Side-chain changes in a minibinder against a Thermoprotei HEPN domain-containing protein

The target, a HEPN domain-containing protein from Thermoprotei: MGYEAWIKKALRYRDYAREDLINNRYDSAAFFAQQSVEFLLKGVLIKLTGSRPLTHSLSELLALLAKVLGVSVPEEAMRCAEALESHYIQARYPDARLNEYRKWEGEEAVKCMEALWEYVRQVAGGVA

The starting binder, 66 residues long: NSVMEFLEGIKDKEIKKKLAQHKIEKYEKRRAKLLASGDDSEASKEAMELINITLADLRKMLAELQ

Folding the sequences together gives this model.
Amino acid sequence: MGYEAWIKKALRYRDYAREDLINNRYDSAAFFAQQSVEFLLKGVLIKLTGSRPLTHSLSELLALLAKVLGVSVPEEAMRCAEALESHYIQARYPDARLNEYRKWEGEEAVKCMEALWEYVRQVAGGVA
Amino acid sequence: NSVMEFLEGIKDKEIKKKLAQHKIEKYEKRRAKLLASGDDSEASKEAMELINITLADLRKMLAELQ
């Protein structure tokens, strides 16, 4: 199924997000935080279902995972997914927003990334 | 349609049923919200048509899995 390649990329992007935050590259940190979680969720869903979800919506990917596992999504995890998913567009394209990314935005993105990684490890750690 | 492509790739019938039902619930909520908005623009009408086509495909998939 190739799901491990998705997990390996998710790990790499998590490292990039952490490094970019440390180096004050807040737009890049937010972008890789979103990408890391997207690839993690896709890798786990490929393992569990045998099929690749095509959406970039972290909230939908998280809902799919919870549905497959028969668990609910904690409100905080859903809030993190919703906050992160906007960075797919906003941090990627230079004309997507009027202002540069601030430090707190990069910090919140990485914080949400770490929280979602921990949630996935808790509910699906035997898969990942 | 990316939703149908993902679901069609799932071989386990019970997982496919579960996720198809999840998607039906989600699209029904989207449909209800769009109707309640009162937006009658051409973009809104096109979105409603896509929602209804997707719901029909999902319901057909569930029927075939019975």

The site comprised a target loop, G50 to L54, and the helical residues L48, T49, E60, A63, L64, K67 and V68. At the start, the binder's first helix lay against that loop, while its second helix met target E60, K67 and V68. Every verdict on binding here came from a calculation on a predicted structure, and nothing was measured.

Each mutant was made from the best design so far, called the template, and compared with it. Below, residues are the binder's unless marked as the target's.

In this model, E5→R/H22→F appeared to leave the binder better at binding the target. On the second helix, H22 had touched only target K67, whereas F22 lay against target A63, L64 and K67. Position 5, on the first helix, touched target L54 either way, and K26 stopped packing against target E60. A phenyl ring plausibly suited that largely nonpolar patch better than histidine, although neither change was tested alone. This mutant became the template.

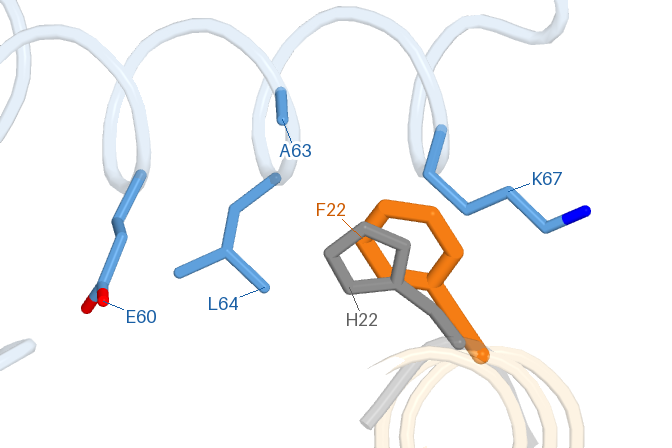
H22→F beside target E60, A63, L64 and K67, with the old side chain gray, the new one orange and target residues blue. In every panel, a dashed line is a polar contact in that particular model; the description keeps to bonds found in a majority of the models.

F6→V/F22→K/K23→L likely made the binder much looser than the template. F6, on the first helix, had contacted target S51, R52, P53 and L64, F22 had covered the helical patch, and K23 had grazed target E60 and L64. The mutant could not be placed reliably, so its contacts were unknown. Removing two aromatic rings at once was a plausible cause, and the template stayed.

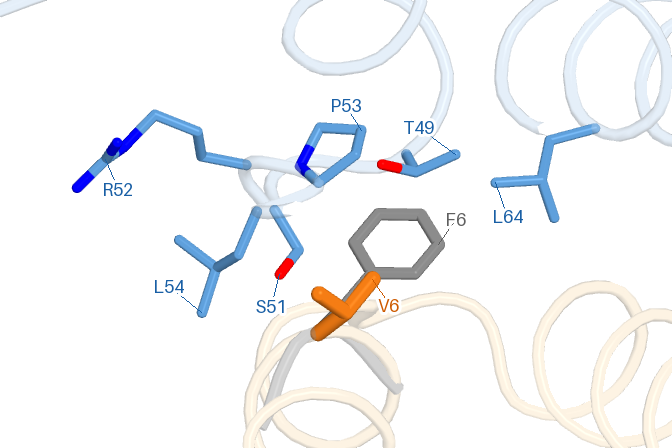
F6→V, overlaid on the template's pose, with target T49, S51, R52, P53, L54 and L64.

With K26→L, the complex was predicted to form less readily. Neither side chain at this second-helix position held a steady contact with the target, and L19 actually gained one with target L64. The contacts did not explain the decline, and the change was not kept.

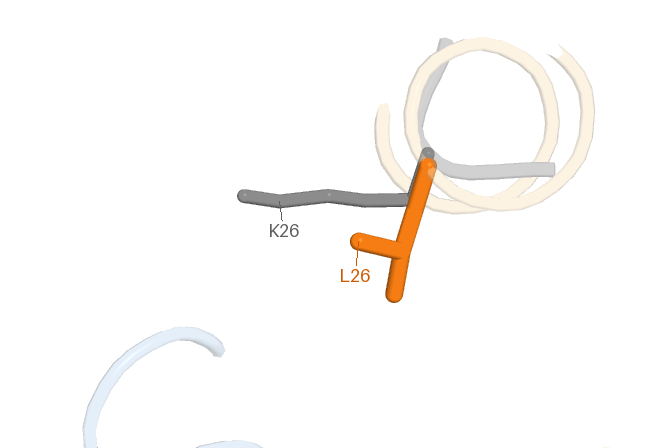
K26→L, with no target residue near enough to be drawn.

E8→A/K11→P/D40→K appeared in the model to leave the binder far worse at binding. E8 on the first helix and D40 in a loop had made no lasting target contact, and K11, in the loop after the first helix, had only brushed target T49. No dependable bound arrangement emerged. An effect on the binder's own fold or charge balance was possible, but the old contacts offered no explanation. The mutant was dropped.

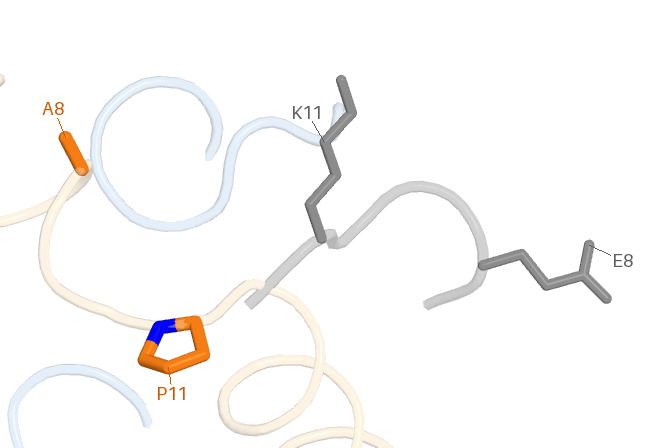
K11→P and E8→A, overlaid on the template's pose, with no target residue in drawing range.

K18→F likely made for a much looser binder. K18, on the second helix, had rested against target K67, and with phenylalanine there the binder had no convincing placement. Two lysines can pack through their hydrocarbon stems while their charged tips stay in water, and a rigid ring may have been unable to copy that. K18 stayed.

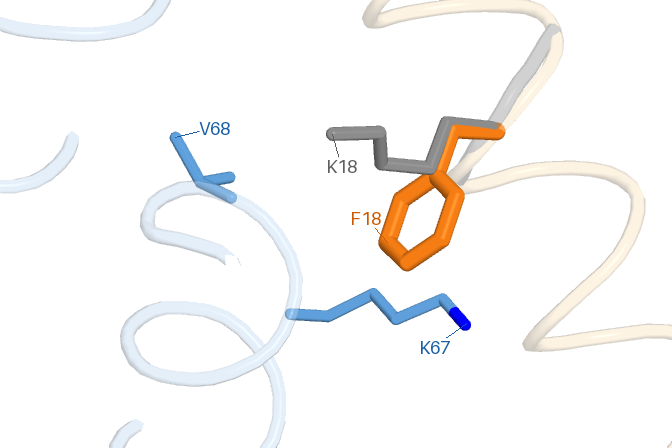
K18→F, overlaid on the template's pose, near target K67 and V68.

After K23→Y, the complex was expected to form more readily. The second-helix lysine had only skimmed target E60 and L64, but tyrosine packed against both and hydrogen-bonded to that glutamate. L19 also picked up target L64. Tyrosine seemed to suit this boundary between polar and nonpolar surface, offering a ring to the leucine and a hydroxyl to the carboxylate. This mutant became the template.

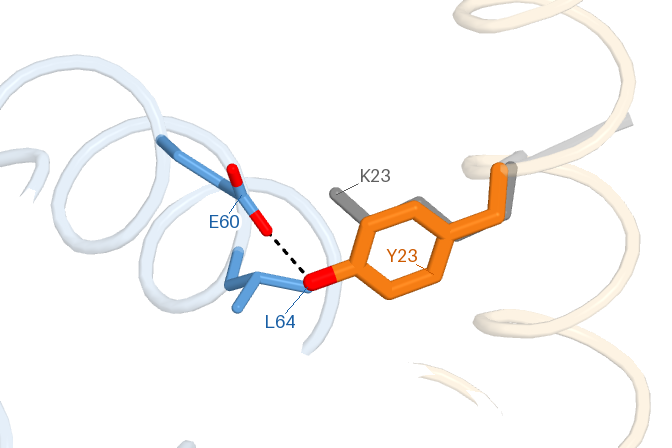
K23→Y with target E60 and L64.

In this model, K11→P left binding about as good as before. The loop traded lysine's slight contact with target T49 for proline resting against target G50. Proline restricts the backbone, and this loop evidently tolerated that, but the new contact brought no clear benefit. The template kept K11.

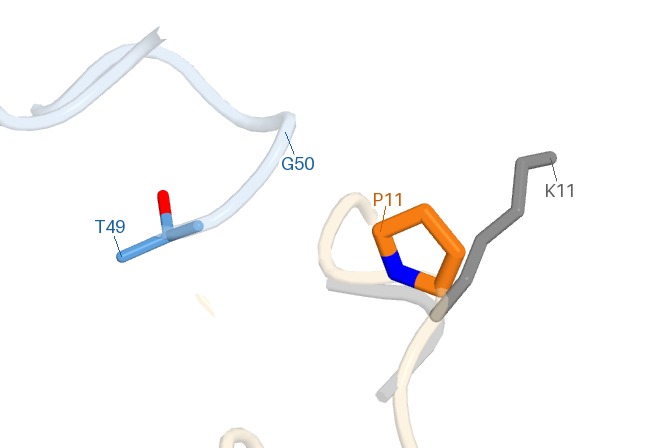
K11→P next to target T49 and G50.

K26→L/K45→R likely made the binder neither tighter nor looser. In this template K26 lay against target E60, and leucine did the same, while R30 on the same helix gained a salt bridge to that glutamate. Position 45, on the third helix, had no steady target contact either way. The earlier penalty for K26→L did not show here, perhaps because Y23 was now present, though K45→R could also have mattered. The template was unchanged.

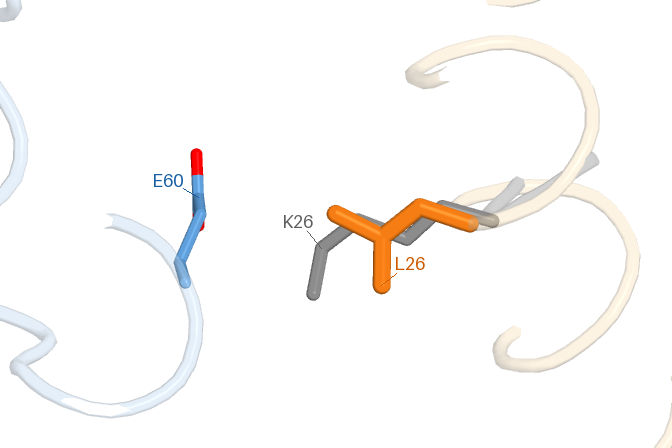
K26→L beside target E60.

With I10→Q/I15→N, the complex was predicted to form far less readily. Both isoleucines, I10 in the loop and I15 on the second helix, had packed against target T49. Q10 kept that contact and added a hydrogen bond, but N15 scarcely reached target T49 and V68, and L19 lost target L64. K18 also gained a hydrogen bond to the backbone of target V68. The new polar bonds apparently could not replace nonpolar packing, as often happens when amides must shed water to make them. Both isoleucines stayed.

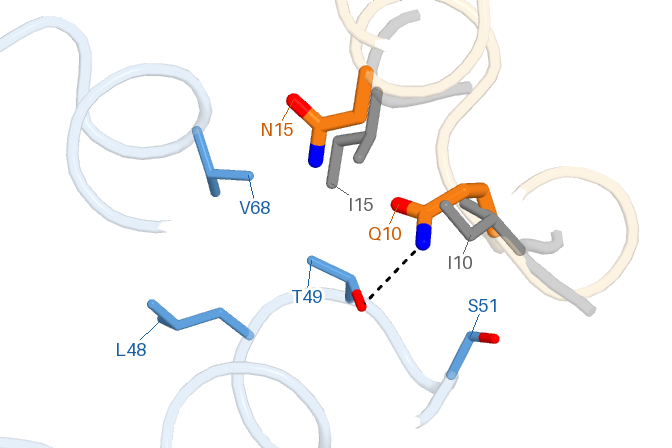
I10→Q and I15→N with target L48, T49, S51 and V68.

F6→Q/L19→M appeared to leave the modelled binder far worse at binding. Q6 preserved the backbone hydrogen bond to target S51, but of the ring's four packing partners it kept only target R52. On the second helix, M19 held target L64 and V68 and exchanged target K67 for T49. S2 and R5 came off target L54, and Y23 stopped packing against target E60, although K18 and F22 gained contacts. Losing the ring may have unseated the first helix, but the methionine's share was unknown. Neither change was kept.

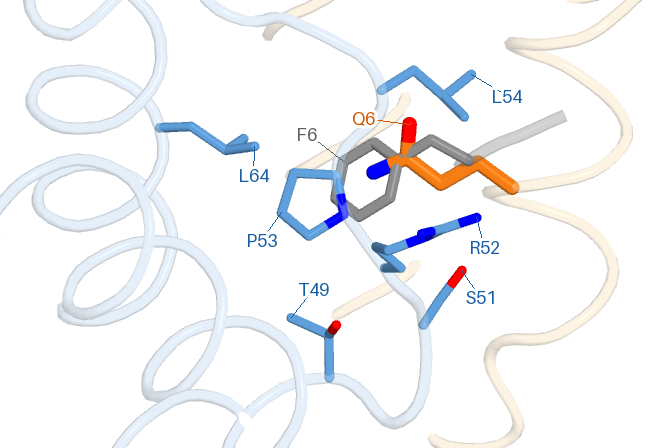
F6→Q among target T49, S51, R52, P53, L54 and L64.

S2→P/A56→R likely gave a binder about as tight as the template. Proline touched target L54 as serine had, and position 56 on the third helix made no steady target contact in either form. Proline is often tolerated at the start of a helix, which may be why it fitted here. The template stood.

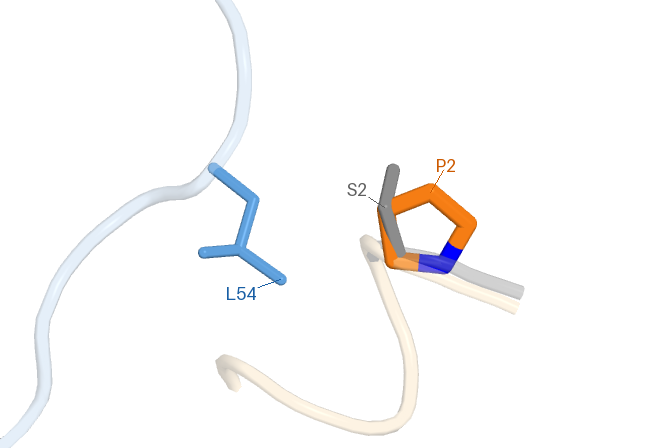
S2→P against target L54.

After F6→M/F22→W, the complex was expected to form much less readily. M6 retained the backbone hydrogen bond to target S51 and the contacts with target P53 and L64, but no longer packed against target S51 or R52. W22 touched the same three residues as F22, and I15 lost target T49. Hydrophobicity alone seemed insufficient: methionine lacks a flat face and tryptophan adds bulk, and either could have spoiled the fit. Both phenylalanines stayed.

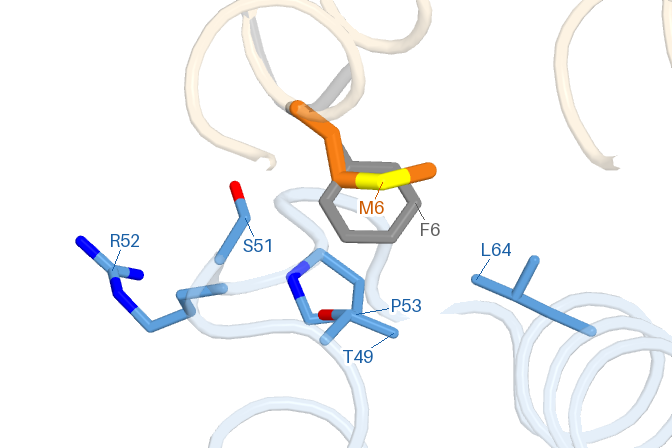
F6→M with target T49, S51, R52, P53 and L64.

In this model, V3→L/R5→V appeared to leave the binder worse at binding. On the first helix, L3 lost valine's faint contact with target E60, while V5 still met target L54. Farther away, packing was lost between I15 and target T49, F22 and target L64, and Y23 and target E60. This suggested that changes at the edge had shifted how the second helix sat. The mutant was set aside.

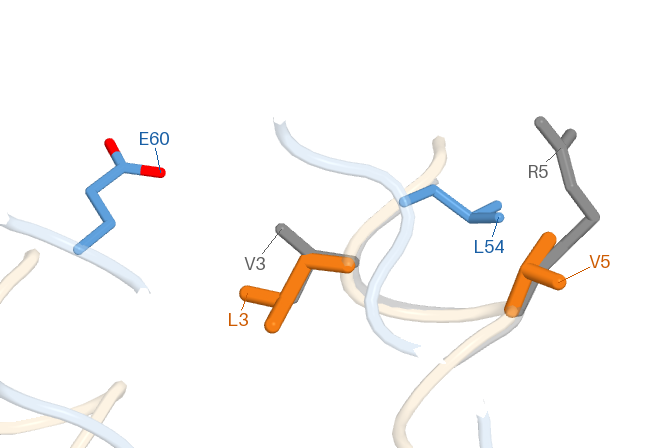
R5→V and V3→L with target L54 and E60.

R5→L/I15→H/Y23→F likely made the binder far looser. L5 still touched target L54, and H15 met target V68 in place of T49. F23 kept target L64 but lost both the hydrogen bond and the packing with target E60, which formed a salt bridge with K26 instead. The result fitted a role for the tyrosine hydroxyl, for I15, or for both, without separating the three changes. The template was retained.

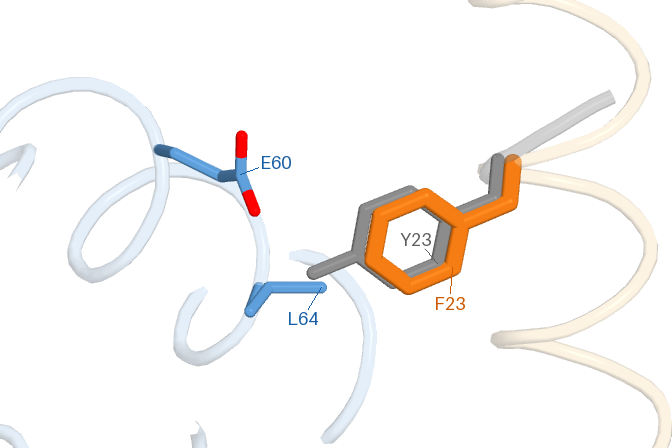
Y23→F beside target E60 and L64.

With S2→N/V3→P/E25→D, the complex was predicted to form about as readily as before. N2 gave up target L54, P3 gave up a marginal contact with target E60, and position 25 on the second helix had no steady target partner either way. The contacts at the binder's N-terminal tip therefore seemed dispensable. None of the three was carried forward.

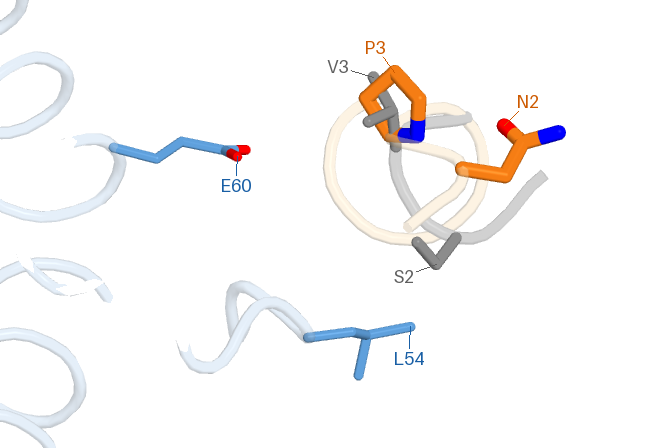
S2→N and V3→P near target L54 and E60.

I10→E/F22→L appeared in the model to leave the binder much worse at binding. I10 had leaned on target T49 and F22 on target A63, L64 and K67, but the mutant's position was too uncertain to read contacts from. A charge at a nonpolar contact, a smaller side chain on the helical patch, or both could have been responsible. The template stayed.

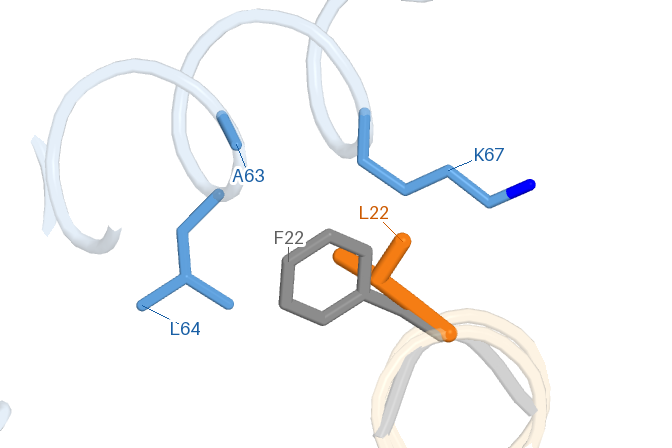
F22→L, overlaid on the template's pose, with target A63, L64 and K67.

K11→P/L19→V/K26→L likely made the binder tighter than the template. P11 settled against target G50, where lysine had only brushed target T49. The smaller V19 kept target L64 while releasing target K67 and V68. L26 stayed against target E60, and R30 again formed its salt bridge to that residue. K11→P and K26→L had brought no gain in earlier mutants, so the benefit may have come from V19 or from the combination, but L19→V was never tested alone. All three were kept.

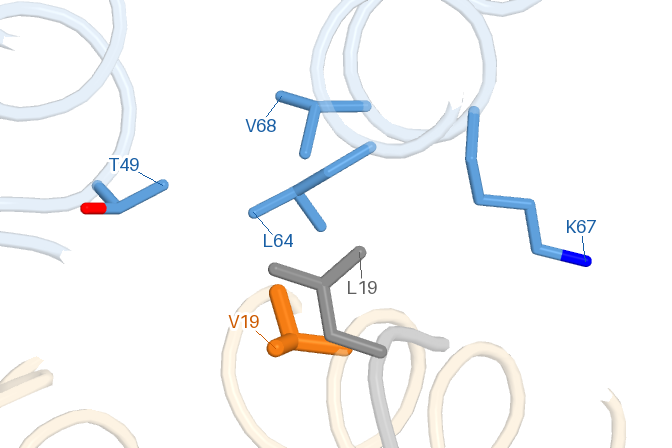
L19→V with target T49, L64, K67 and V68.

That mutant was the best design overall, carrying E5→R/K11→P/L19→V/H22→F/K23→Y/K26→L. It was predicted to bind far better than the start, with a confidently modelled interface.

Its sequence: NSVMRFLEGIPDKEIKKKVAQFYIELYEKRRAKLLASGDDSEASKEAMELINITLADLRKMLAELQ

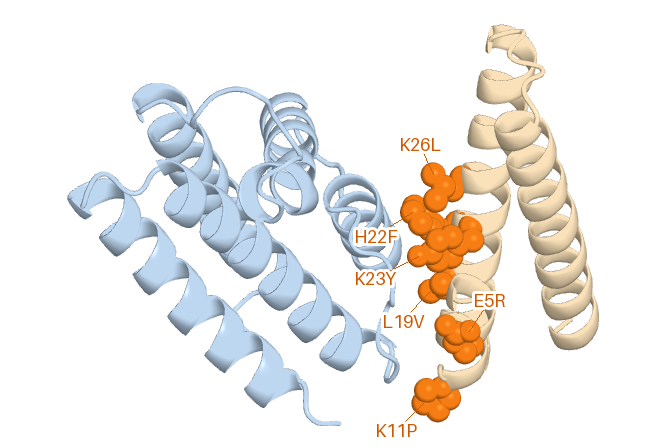
The whole final complex, with the target pale blue, the binder pale orange and side chains that differ from the start as orange spheres.

Against this target, the predictions favored an interface built around three aromatic residues. F6 spanned target S51, R52, P53 and L64, F22 covered target A63, L64 and K67, and Y23 combined packing on target L64 with a hydrogen bond to target E60. Of these, only Y23 was tested by a single change. Around them, the favored arrangement had isoleucines at 10 and 15 against target T49 and a flexible lysine at 18 along target K67 and V68. P11, V19 and L26 were favored as a set, accompanied by a salt bridge from R30 to target E60, while position 2 tolerated variety.

The predictions argued against phenylalanine at 18 and against combinations that replaced F6 or F22, even with other hydrophobic residues, put polar side chains at 10 or 15, or removed the Y23 hydroxyl. The V3→L/R5→V pair and the E8→A/K11→P/D40→K set were also disfavored. Extra hydrogen bonds or salt bridges did not rescue predicted binding in mutants that had lost part of the central packing.